A tyrosine near the end of a short helix marks this site on the target, a DUF5615 domain-containing protein from unclassified Acidobacteriota. Beside it lies a leucine, and acidic residues flank the pair.

Target sequence: MKLLFDANLSHKLVGILAHDFPDCAHVRGIGLLAAEDSRIWDHARTHGHVVVSKDTDFRDRSYLEGAPPKIIWLDVGNAGTVAIADLLRRERPRIERFENQEESLLILSIGLTAI

Starting design, a 94-residue minibinder: DIEIIIIIILIILKKVGMALNSDIESKIIKLLSSGSDENIAKVFRFIFKKNPKKMRKFKKLFRKIKYPSNSRESKIRKRIKKIFLKVSDEIEKQ

All structures and outcomes described here are computed, not measured.

At the start, the binder's first helix lays Ile7, Ile8 and Ile11 against target Tyr63, while its Lys14 forms a salt bridge with target Asp60. Binder Ile12, Lys15 and Phe62 cover target Leu64. In a binder loop, Ile65 and Tyr67 rest on target Glu65, Tyr67 hydrogen-bonds to the Leu64 backbone, and Ser69 hydrogen-bonds to target Glu102. From the fifth helix, binder Arg77 bonds to the backbone of target Ser62 and Tyr63. Every substitution is made in the binder, on the running best.

Should the binder carry I8K/I12V/S69N, as in the first trial, its predicted affinity falls steeply. No reliable complex emerges, so the new contacts are unknown. Lysine brings a charge to where Ile8 met target Tyr63, and valine has less reach toward target Leu64. Either could weaken the nonpolar contact, though the loop substitution may also contribute.

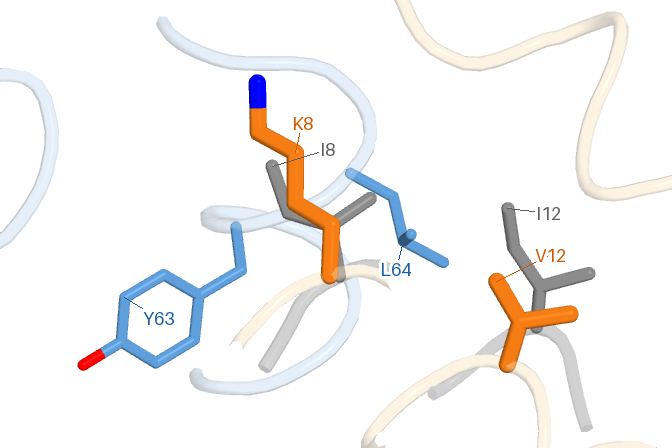
I8K and I12V beside target Tyr63 and Leu64, with old side chains in gray, new ones in orange and target residues in blue. Throughout, dashed lines are the polar contacts of just the one model drawn; the discussion ignores those that don't recur across predictions.

In this binder, L61T/E73D/R77F is predicted to reduce binding greatly, leaving its placement uncertain. Binder Leu61 and Glu73 only grazed the target, which makes Arg77 the likeliest source of the loss: a phenylalanine side chain cannot donate hydrogen bonds to the target backbone.

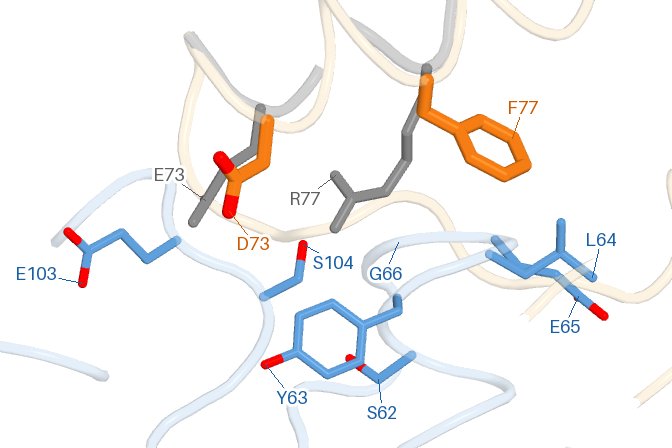
R77F and E73D, laid onto the earlier design's pose, near target Ser62 to Gly66, Glu103 and Ser104.

The modelled grip of the I11L/K14E/L61R variant loosens. Binder Leu11 keeps the contacts of isoleucine with target Asp60 and Tyr63, but Glu14 puts a negative charge beside Asp60, turning a salt bridge into probable repulsion. Arg61 finds no lasting partner. Elsewhere, binder Ile8 and Ser69 lose their contacts, and gains at target Leu64 and Ser104 evidently do not compensate.

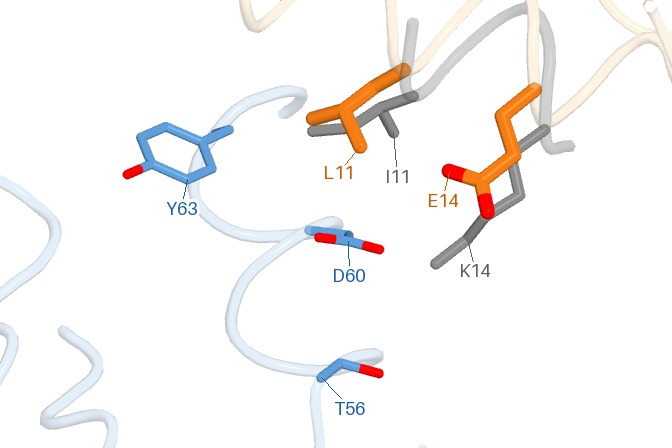
I11L and K14E with target Thr56, Asp60 and Tyr63.

Predicted binding after K15Y/F62W/R77K is far worse than that of the running best, and no trustworthy arrangement appears. Two binder residues that lay against target Leu64 become bulky aromatics, perhaps crowding it. Lysine at 77 keeps the charge but lacks arginine's broad, hydrogen-bonding guanidinium group. These effects cannot be separated.

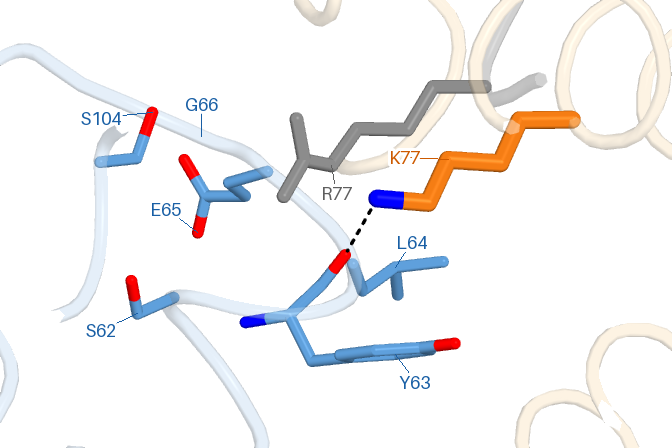
R77K with target Ser62 to Gly66 and Ser104.

Swapped into the running best, F58I/F62T/Y67F impairs computed binding. Binder Phe67 still lies on target Glu65, but without a hydroxyl it gives up the hydrogen bond to the Leu64 backbone. Binder positions 58, 62 and 12 also withdraw from Leu64, although Ile11 now reaches it, and Ser69 releases target Glu102. Thinner cover over the leucine and the missing hydrogen bonds plausibly share the cost.

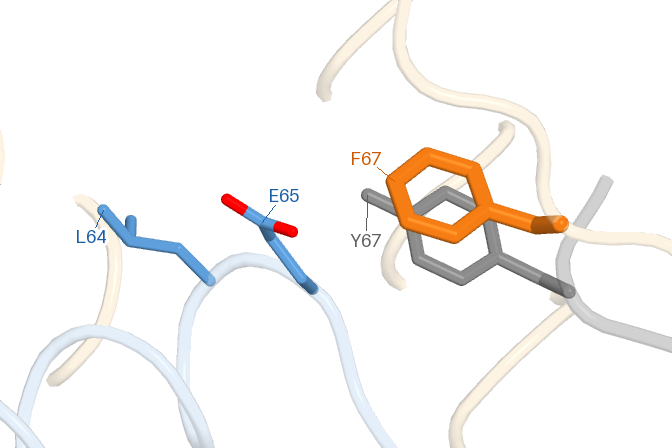
Y67F with target Leu64 and Glu65.

In terms of binding the target, K14Y/I65R/R77Y presumably makes the binder far inferior to the running best. Binder Arg65 could in principle pair with target Glu65, but the model offers no dependable complex to show it. The two tyrosines remove the positive charges that faced target Asp60 and the backbone around Ser62, a likely reason for the decline.

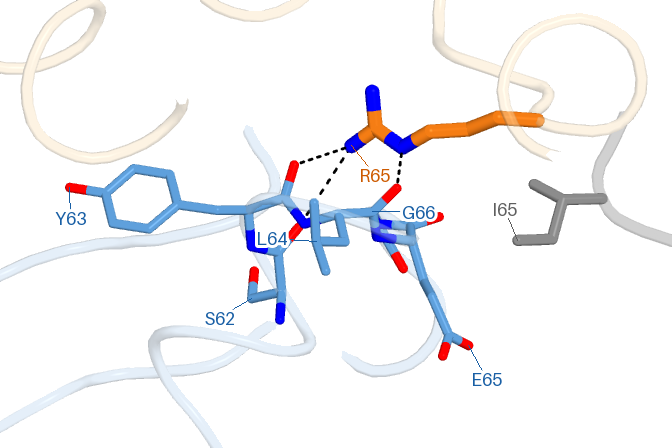
I65R with target Ser62 to Gly66.

Should the binder carry K14R/F58L/S69N, its affinity is expected to fall. Although the charge is conserved, binder Arg14 does not hold target Asp60 in this model. Leu58 makes no stable contact, and binder Phe62 slips off target Leu64. Asn69 exchanges the bond to target Glu102 for one to the backbone of target Ala67. Binder Ile65 gains contact with Leu64 and Glu73 with target Ser104, apparently too little to offset the losses.

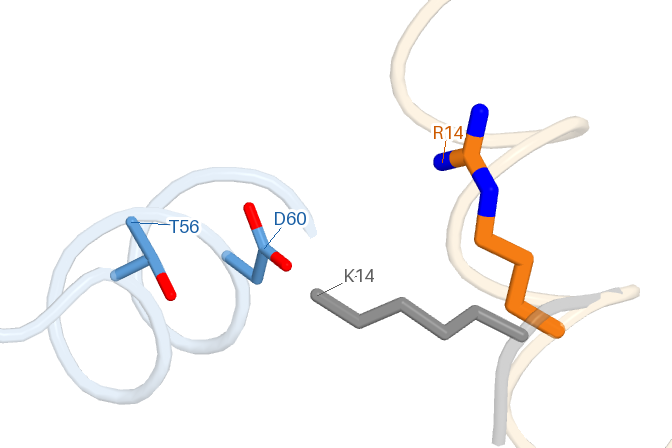
K14R with target Thr56 and Asp60.

In this binder, K14R/S71K/R77N sharply reduces predicted binding, and the docking becomes unreliable. Lysine at 71, where serine only brushed target Glu102, might seem a good electrostatic match. Asparagine at 77, however, is neutral and probably too short to reach the backbone groups that arginine held.

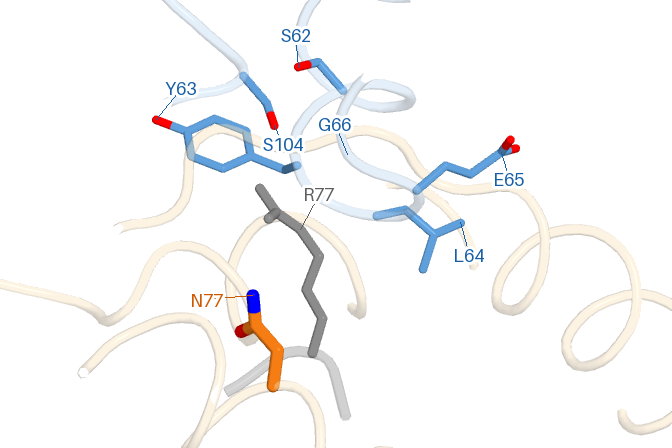
R77N, laid onto the earlier design's pose, with target Ser62 to Gly66 and Ser104.

The computed grip of the L61D/E73G/R77Y variant loosens drastically, with no credible binding geometry. Binder Arg77 is again removed, but there are other suspects. Aspartate at 61 could repel target Glu65, and glycine at 73 could destabilize the binder's fifth helix.

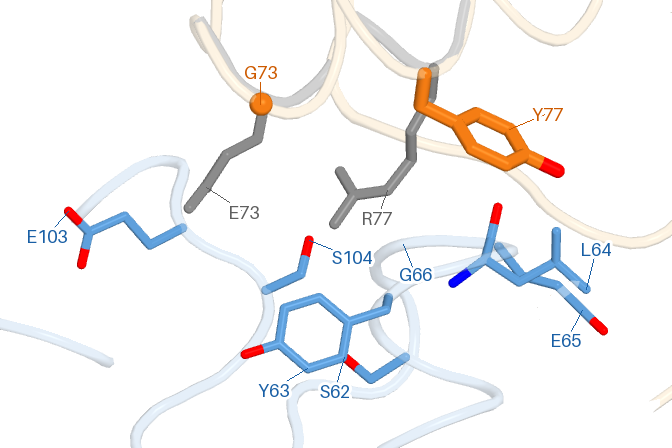
R77Y and E73G, laid onto the earlier design's pose, near target Ser62 to Gly66, Glu103 and Ser104.

Modelled binding after L61K/F62I/R77K is worse than that of the running best. Here binder Lys77 preserves the hydrogen bonds to the backbone of target Ser62 and Tyr63, and it leans on Tyr63 instead of Gly66. Lysine can therefore fill part of arginine's role. Binder Lys61 even adds a salt bridge to target Glu65, but Ile62 loses phenylalanine's contact with target Leu64. An exposed ion pair may be poor payment for nonpolar packing. The starting design remains the running best.

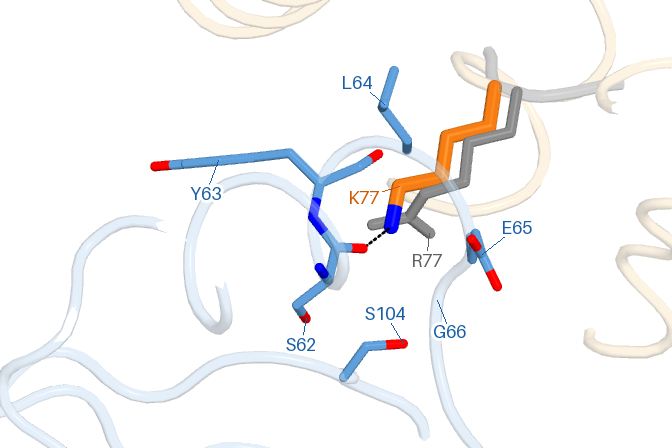
R77K with target Ser62 to Gly66 and Ser104.

Swapped into the running best, K14R/L61F/S71T boosts predicted binding, and all three substitutions are carried forward. Binder Arg14 maintains the salt bridge to target Asp60, despite lying near the like charge of target Arg59. Phe61 settles against target Glu65, which leucine only skimmed, and Thr71 now rests on target Glu102. Binder Arg77 also gains contact with Glu65, while Ser69 loses its hydrogen bond. Because K14R has also appeared in poorer variants, the added packing at 61 and 71 is an attractive explanation, though neither is tested alone.

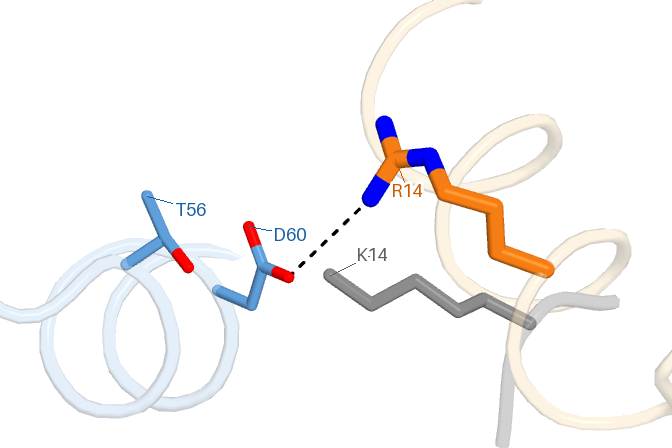
K14R with target Thr56 and Asp60.

In terms of binding the target, I4L/I11V presumably leaves the binder on par with the running best. Binder Leu4 reaches target Tyr63, which isoleucine did not consistently touch. The smaller Val11 retains target Asp60 and Tyr63 but no longer meets Leu64, as Ile11 does in the running best. Gain and loss may cancel, and neither substitution is kept.

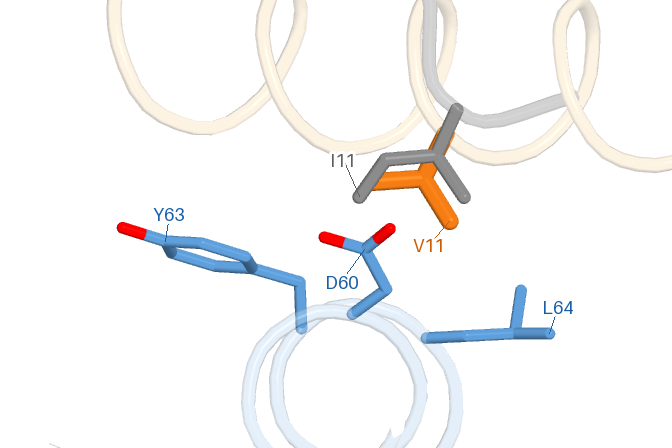
I11V with target Asp60, Tyr63 and Leu64.

Should the binder carry I8Q/I12Y/T71A, its computed affinity drops steeply, and the complex cannot be placed with confidence. As in the first trial, a polar residue replaces binder Ile8 against target Tyr63. Tyrosine may also be too large at 12, where isoleucine now just grazes target Leu64, and alanine trims the side chain that met target Glu102.

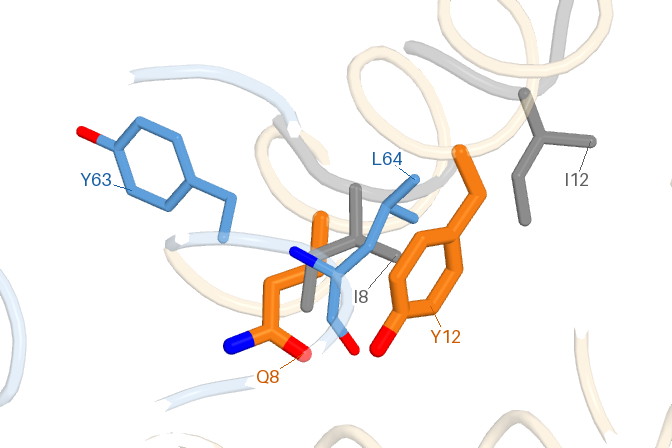
I8Q and I12Y, laid onto the earlier design's pose, with target Tyr63 and Leu64.

In this binder, R14A/F61W is predicted to reduce binding. Alanine at 14 forfeits the salt bridge to target Asp60. Binder Trp61 lies against target Leu64 instead of Glu65, while binder Lys15 loses its own contact with that leucine. The larger ring seems to redistribute the packing without making up for the missing ion pair.

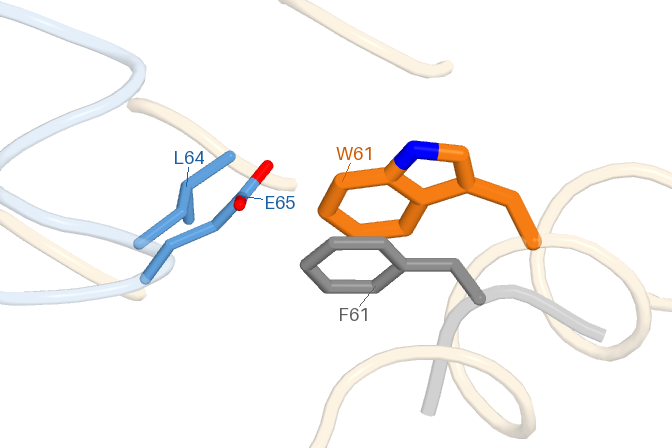
F61W with target Leu64 and Glu65.

The modelled grip of the I4L/V16A/S69G variant neither tightens nor loosens appreciably. Binder positions 16 and 69 have no persistent contact before or after, which may be why they tolerate smaller residues. Leu4 again meets target Tyr63, but binder Ile8 lets go of it, so one contact may simply replace another. The running best is unchanged.

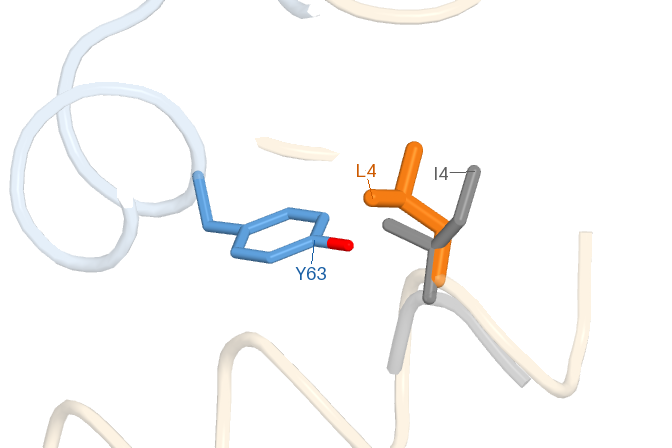
I4L with target Tyr63.

Predicted binding after I4L/I65Q is better than that of the running best, and both substitutions are kept. Binder Leu4 joins Ile7, Ile8 and Ile11 around target Tyr63, this time with their contacts intact. Binder Gln65 lies against target Glu65 as isoleucine did. An amide may suit that charged neighbor better, but the contacts show no new hydrogen bond to explain it. Since I4L brought no net gain in other combinations, the credit belongs to the pair.

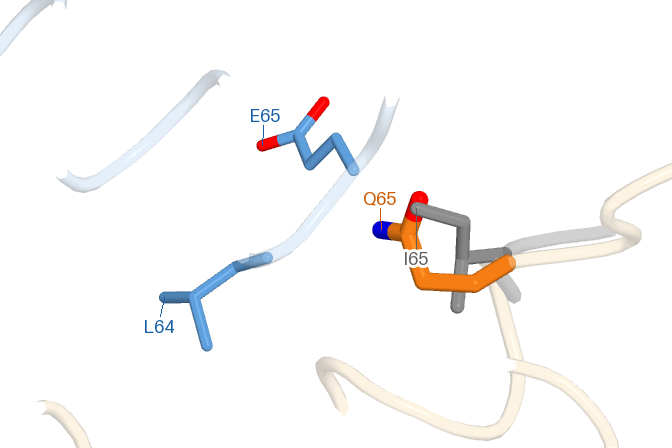
I65Q with target Leu64 and Glu65.

This variant is the best overall. It differs from the start by I4L/K14R/L61F/I65Q/S71T and has a confidently modelled interface, in which the unchanged binder Glu73 also hydrogen-bonds to target Ser104.

Final sequence: DIELIIIIILIILRKVGMALNSDIESKIIKLLSSGSDENIAKVFRFIFKKNPKKMRKFKKFFRKQKYPSNTRESKIRKRIKKIFLKVSDEIEKQ

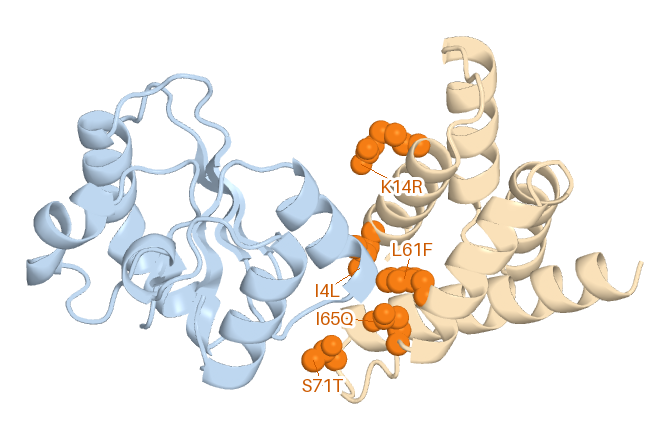
The whole final complex, with the target in pale blue, the binder in pale orange and the side chains that differ from the start as orange spheres.

The predictions favor a binder that surrounds target Tyr63 and Leu64 with nonpolar surface and secures the edges with polar bonds. Aliphatic side chains at binder positions 4, 7, 8 and 11 enclose the tyrosine, while Ile11, Lys15 and Phe61 cover the leucine. Arginine at 77 and tyrosine at 67 supply hydrogen bonds to the target backbone, and a long, positive side chain at 14 answers target Asp60. Phe61 and Gln65 fit against target Glu65, while Thr71 and Glu73 engage the target loop at Glu102 and Ser104.

Because substitutions always come in groups, the cautions are inferences. Every variant lacking Arg77 is predicted to bind less well, and only lysine, in one combination, retains the backbone bonds. The models also argue against polar residues at 8, acidic or neutral residues at 14, losing the hydroxyl at 67, and stripping cover from target Leu64 by shrinking binder Phe62. Charged residues at 61 appear only in poorer variants, even when one forms a salt bridge, so close packing is the favored choice there.